Edits to an antibody Fv against a Nitrosomonadales nucleoside phosphorylase

The target was pyrimidine/purine nucleoside phosphorylase from Nitrosomonadales.

Target sequence: MSDRIDNVSVGKKANVFFDGKCVSHSVFFPDGSRKTVGVVLPHSKLTFNVGTPELMEISGGTCQVRIAGESGFKTYAEGSSFSVAANGSFDIHTDADAVHYVCSFG

Starting heavy (HC) and light (LC) chain variable domains, each numbered sequentially: VH: QVQLQQPGAELVRPGASVKLSCKASGYTFDEYNINWFKQRPDQGLEWIGRIIPVYNTVHYNQKFKDKAILTVDRSSSTAYMQLSSLTSEDSAVYYCTRDQEGAHVPIDSGYWGQGTSVTVSS VL: DVVMTQTPLSLPVSLGDQASISCRSSQTVVNKLGYSDLHWYLQKPGQSPKLLIYKVSYRISGVPDRFSGSGSGTDFTLKISRVEAEDLGVYFCSQDGKGRYTFGGGTKLEIK

Predicted starting complex, target first:
Amino acid sequence: MSDRIDNVSVGKKANVFFDGKCVSHSVFFPDGSRKTVGVVLPHSKLTFNVGTPELMEISGGTCQVRIAGESGFKTYAEGSSFSVAANGSFDIHTDADAVHYVCSFG
Amino acid sequence: QVQLQQPGAELVRPGASVKLSCKASGYTFDEYNINWFKQRPDQGLEWIGRIIPVYNTVHYNQKFKDKAILTVDRSSSTAYMQLSSLTSEDSAVYYCTRDQEGAHVPIDSGYWGQGTSVTVSS
Amino acid sequence: DVVMTQTPLSLPVSLGDQASISCRSSQTVVNKLGYSDLHWYLQKPGQSPKLLIYKVSYRISGVPDRFSGSGSGTDFTLKISRVEAEDLGVYFCSQDGKGRYTFGGGTKLEIK
Repeated sequence: MSDRIDNVSVGKKANVFFDGKCVSHSVFFPDGSRKTVGVVLPHSKLTFNVGTPELMEISGGTCQVRIAGESGFKTYAEGSSFSVAANGSFDIHTDADAVHYVCSFG
Repeated sequence: QVQLQQPGAELVRPGASVKLSCKASGYTFDEYNINWFKQRPDQGLEWIGRIIPVYNTVHYNQKFKDKAILTVDRSSSTAYMQLSSLTSEDSAVYYCTRDQEGAHVPIDSGYWGQGTSVTVSS
Repeated sequence: DVVMTQTPLSLPVSLGDQASISCRSSQTVVNKLGYSDLHWYLQKPGQSPKLLIYKVSYRISGVPDRFSGSGSGTDFTLKISRVEAEDLGVYFCSQDGKGRYTFGGGTKLEIK
């Protein structure tokens, strides 16, 4: 029962990154908090720089992620997650399948 | 560039009300909350409350619940704080702030207005 | 409400000295992601507060590495290894857990 996020407002205008290789929508909770729900398209090699700490939960597909300061790439599949420290960065690589995610901030 | 523009000063009489503005620009107004703070000379900062534009709801510090009313005008990207029944204790600098950027932008020194100095004098 | 207790209230120094400022919270300020919602601000005369250290130990871009933050649980410290004239002002610690802010009373860093 984690396929949905209930009782939120959704921003109609998408967040578009890397010429459309990553697209997300912001979801706004009544307590004033926010998450994004997004997709990284197949065959993408992207580098994200983050502001506040992020938790990336993979909700579909499989990707390879290298977090700055850690050695090498690691595999993250549906049901797995990784955290990025404040002002950190990560590389995310996708293969044949799109990767779906929920990003929490804090 | 994110900006929160506040008028520099307001001179008001005891017992009156004042409505302070905070004009936001450089970002999508609805996506970030606005907080208000009070600072009297030689005193620390006090949080007054937070307005959530998406839901048009306010979370108040209990101390200020009967003193301040926070509102927004989404069409003009402006937040307001009305202070009522003014006394000398309300003479202070009042700041509005926006939440830090969460998605893919480095944290900077903050998104603070320059503050409005309210002077309550008879 | 989370009470933030800051010491000392005044910290006279000579340029080049090390300075240390303590902040204690009345309860833990750890958020759901495991980060402590404890921050440090510097306010110079006539200016709004500026964020200096975020989430205990993370220096904001442009903050010199002579500033360091540390701590856990309820006890936190800001250190300045060699005070320079531009570091003078009032330092505040804060917490913003669950979107409700409280601040320490401030520490004025000033020349002896």

The structures and binding effects described here, however plausible, were computed and not measured.

The first mutant, LC Y58R, replaced a CDR-L2 tyrosine that rested against target A86. Its predicted affinity seemed about the same as that of the starting design, which remained the working design. Arginine kept the A86 contact, suggesting that its aliphatic stem could stand in for the ring.

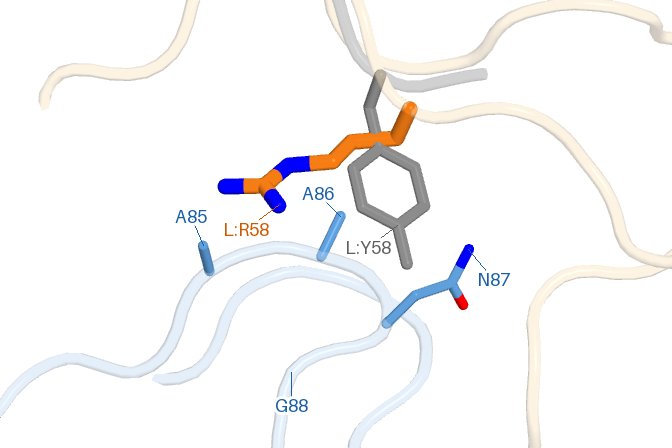
LC Y58R near target A86 and N87, with the old side chain gray, the new one orange and target residues blue. Only one of the repeated predictions is pictured each time, with dashes for its possible hydrogen bonds; only those that persist from model to model count as bonds in the text.

HC Q100R+V105G+P106E altered CDR-H3, where Q100 grazed target T52, V105 shared a backbone hydrogen bond with target G51, and P106 brushed target V50, G51 and N87. This mutant was predicted to bind about as tightly as the working design and was not kept. The arginine found no lasting partner, and the glycine and glutamate only skimmed the target. The contacts did not explain why losing the backbone bond cost so little.

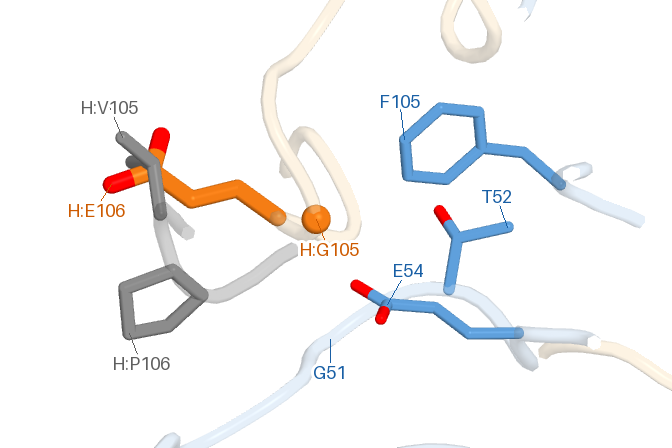
HC V105G+P106E near target G51 and T52, with the old binder overlaid on the new pose.

HC A103D changed a CDR-H3 alanine that touched target F105. As a result, predicted affinity increased, and the edit entered the working design. Aspartate hydrogen-bonded to target N15 and lay against F17 and T36. It probably reached polar groups that a methyl group could not engage.

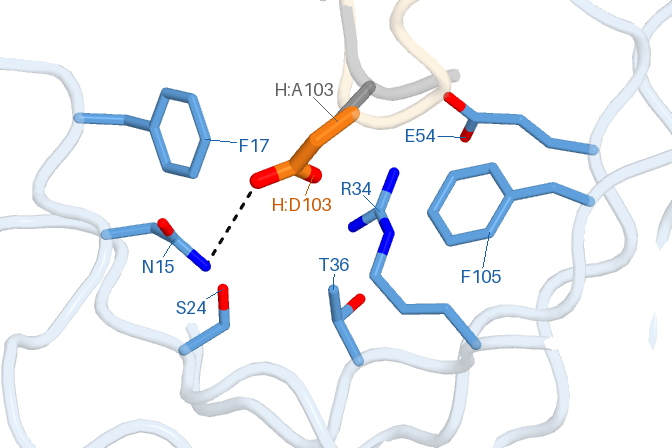
HC A103D among target N15, F17, T36 and F105.

LC Y35L replaced a CDR-L1 tyrosine lying against target P53 and A85. For predicted binding the edit was harmful, and it was dropped. Leucine retained only P53, and although HC D103 gained a salt bridge to target R34, it lost its bond to N15. The shorter side chain apparently could not span both of the tyrosine's partners.

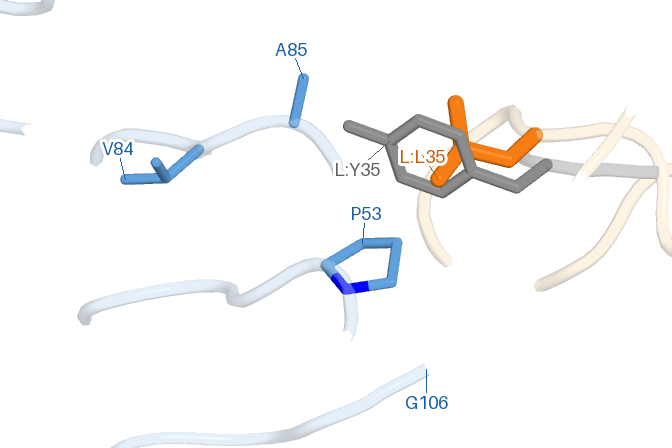
LC Y35L beside target P53 and A85.

LC L33F changed a CDR-L1 leucine that contacted target L55, F105 and G106. The mutant improved predicted binding and became the working design. Phenylalanine kept those partners and added target P53, E54 and S104, while LC Y35 gained a hydrogen bond to the backbone of target A86. The broader ring likely covered this largely nonpolar patch more completely.

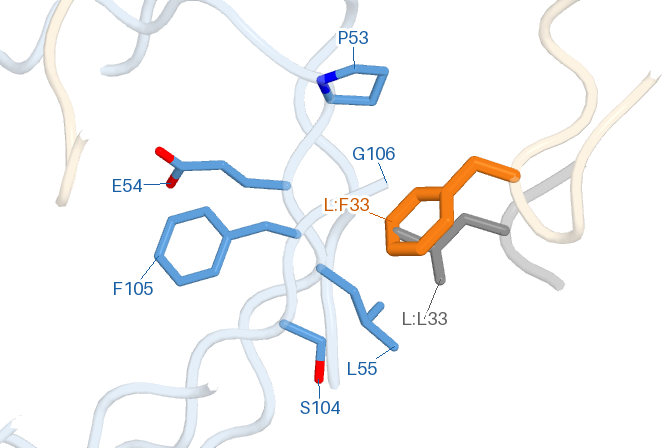
LC L33F against target P53, E54, L55, S104, F105 and G106.

LC Y54F removed the hydroxyl from a framework tyrosine that, in the working design, touched target G51 and hydrogen-bonded to the backbone at G51 and N87. Computed affinity appeared lower, so tyrosine stayed. Phenylalanine lay against target T52 and A86 without either bond, and HC D103 lost hydrogen bonds to target S24 and T36. The hydroxyl probably helped anchor the two target loops.

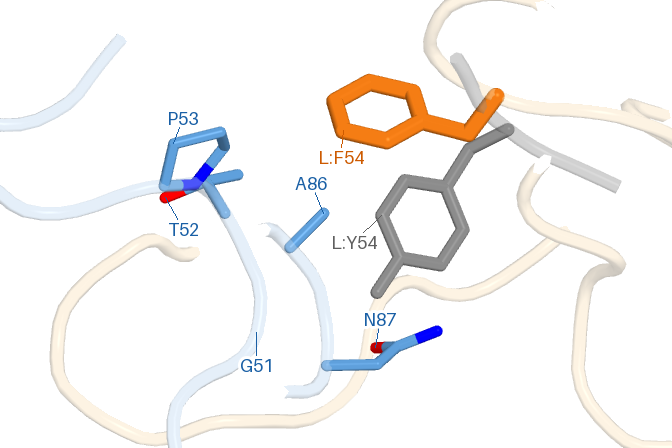
LC Y54F near target G51, T52, A86 and N87.

HC Y55A with LC Y35H+Y54R replaced three tyrosines. HC Y55, in CDR-H2, lay along target F28, F29 and P30 and hydrogen-bonded to S9 and the F28 backbone. LC Y35 held target P53 and A86, and LC Y54 held target G51 and N87. The mutant was predicted to bind far less tightly and was discarded. It could not be placed reliably on the target, so neither new contacts nor individual blame could be assigned.

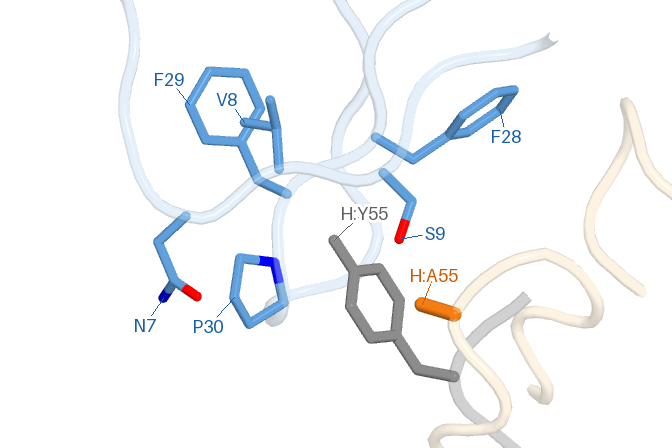
HC Y55A near target S9, F28, F29 and P30.

HC V54Y with LC Y35I+Y54N changed a CDR-H2 valine touching target F28, along with the same two LC tyrosines. Modelled affinity fell sharply, and the working design stood. The new HC tyrosine met target S9 instead of F28, the isoleucine kept only target P53, and the asparagine had no persistent partner. Losing both LC tyrosines' hydrogen bonds plausibly contributed, though the edits were not separated.

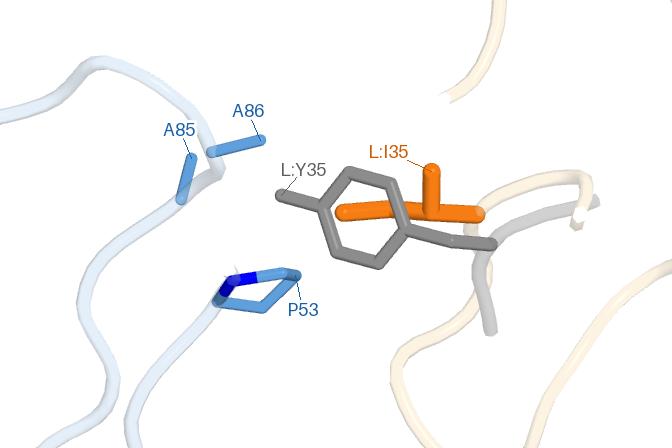
LC Y35I near target P53, A85 and A86.

HC E31F+E101W+S109K combined an edit in CDR-H1, where E31 touched target F28, with two in CDR-H3, where E101 grazed target R34 and S109 made no regular contact. The combination was beneficial for predicted binding, and all three edits were carried forward. Phenylalanine spread across target G11, K13 and F28. Tryptophan touched target T52 and bonded through its backbone to R34, while lysine stayed unengaged. Added aromatic surface may have outweighed HC D103 losing its bonds to target N15 and S24 and approaching the like-charged E54, but no single edit could be credited.

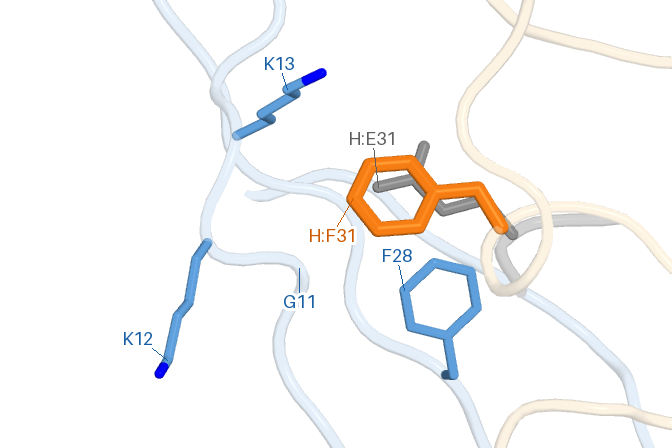
HC E31F beside target G11, K13 and F28.

HC N33S with LC Y35S+Y54S put serine in place of three residues that hydrogen-bonded to the target backbone, at G32, A86 and G51 respectively. The mutant greatly reduced predicted binding and was set aside. The serines at HC 33 and LC 35 only brushed target G32 and P53, and the one at LC 54 lost steady contact. Serine carries a hydroxyl but was presumably too short to make these bonds.

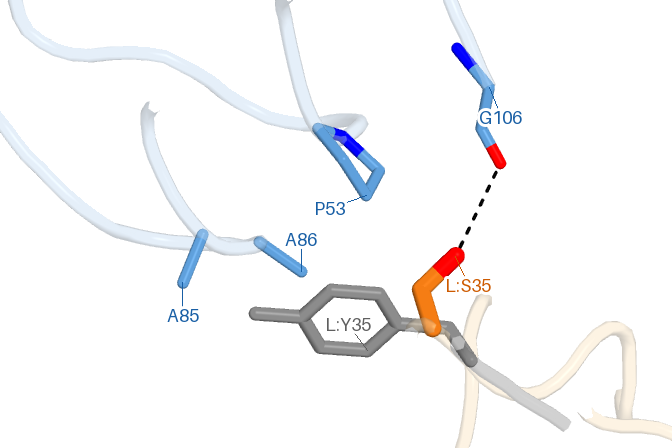
LC Y35S near target P53, A85 and A86.

HC N33Q+R50Y+P106H changed the asparagine bonded to target G32, a CDR-H2 arginine now only grazing target D31, and the proline now resting on target N49. Predicted affinity seemed much lower, and the edits were not adopted. Each new residue made only slight contact with its predecessor's partner. Glutamine, like serine, failed to keep the G32 bond, suggesting a need for asparagine's particular length, although neither was tested alone.

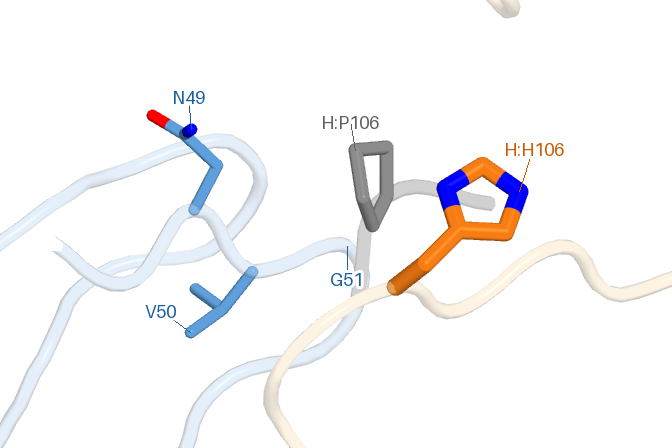
HC P106H near target N49, V50 and G51.

HC I52L+P106T+I107V altered a CDR-H2 isoleucine against target G32, the proline against target N49, and a CDR-H3 isoleucine against target G51 and T52. This mutant was expected to bind far more weakly and was rejected. Leucine still touched target G32, but threonine and valine made only glancing contacts, and HC N33 lost its hydrogen bond. These modest changes of shape may together have loosened a close fit.

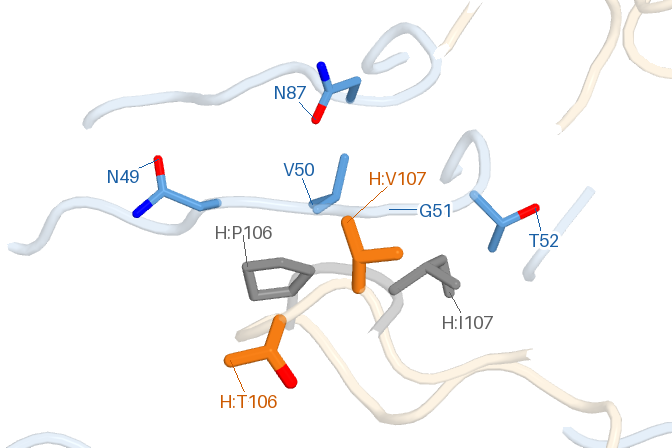
HC P106T+I107V beside target N49, G51 and T52.

LC Y35I, this time alone, replaced the tyrosine that now covered target P53, A85 and A86 and bonded to the A86 backbone. Predicted affinity decreased as a result, and tyrosine was retained. Like leucine, isoleucine reached only P53, implying that hydrophobicity alone was insufficient here.

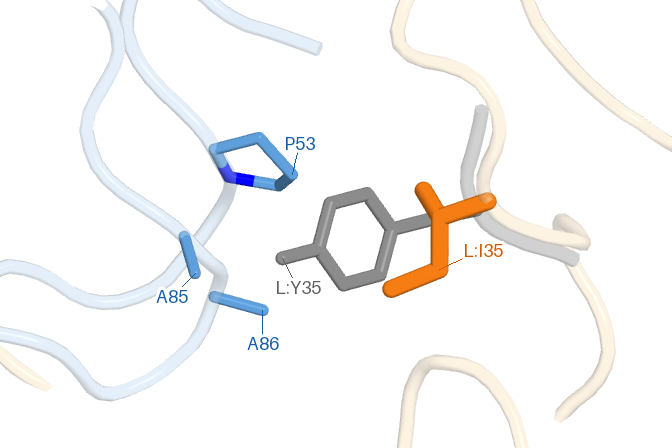
LC Y35I beside target P53, A85 and A86.

LC Y35H put a smaller, polar ring in place of the same tyrosine spanning target P53, A85 and A86. The edit was detrimental to computed binding and was not kept. Histidine touched target P53 and G106 but missed A85 and A86. As with the other replacements here, insufficient reach was the likely cause.

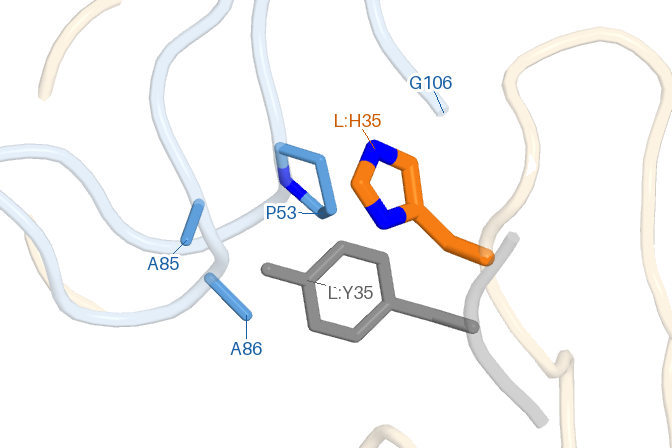
LC Y35H near target P53, A85, A86 and G106.

HC F31V shortened the side chain lying across target G11, K13 and F28. It reduced predicted binding relative to the working design, so phenylalanine stayed. Valine kept target F28 and met R34 but left G11 and K13, suggesting that the ring's wider coverage mattered.

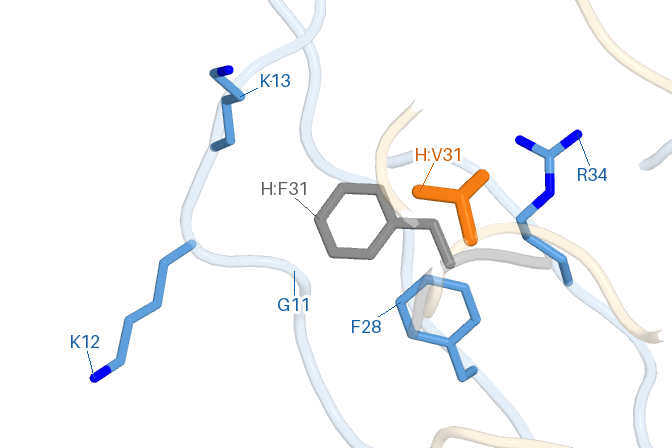
HC F31V among target G11, K13, F28 and R34.

The best design overall carried HC E31F+E101W+A103D+S109K and LC L33F. It was predicted to bind far better than the starting design, with a confidently modelled interface.

Final sequences: VH: QVQLQQPGAELVRPGASVKLSCKASGYTFDFYNINWFKQRPDQGLEWIGRIIPVYNTVHYNQKFKDKAILTVDRSSSTAYMQLSSLTSEDSAVYYCTRDQWGDHVPIDKGYWGQGTSVTVSS VL: DVVMTQTPLSLPVSLGDQASISCRSSQTVVNKFGYSDLHWYLQKPGQSPKLLIYKVSYRISGVPDRFSGSGSGTDFTLKISRVEAEDLGVYFCSQDGKGRYTFGGGTKLEIK

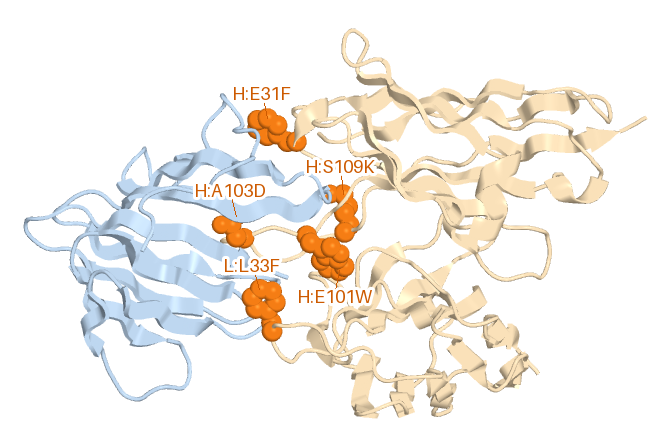
The final complex, with the target pale blue, the binder pale orange and side chains that differ from the start as orange spheres.

The predictions favored broad aromatic side chains at the target's exposed patches: phenylalanine at LC 33 over target P53 and S104 to G106, and at HC 31 over target G11, K13 and F28. They also favored tyrosines able to reach the target backbone, at LC 35 for target A86 and LC 54 for target G51. In CDR-H3, aspartate was preferred to alanine at HC 103, where it finally bonded to target T36, while HC W101 and K109 were supported only as part of a combination. HC H104, never edited, sat among target F17, F48, M56 and Y101 and bonded to E54.

The predictions argued against shortening LC Y35 or HC F31 and against removing the hydroxyl of LC Y54. HC N33, I52, V54, Y55 and I107 also seemed worth keeping, though each was changed only alongside other residues. LC 58 tolerated arginine, with no predicted gain.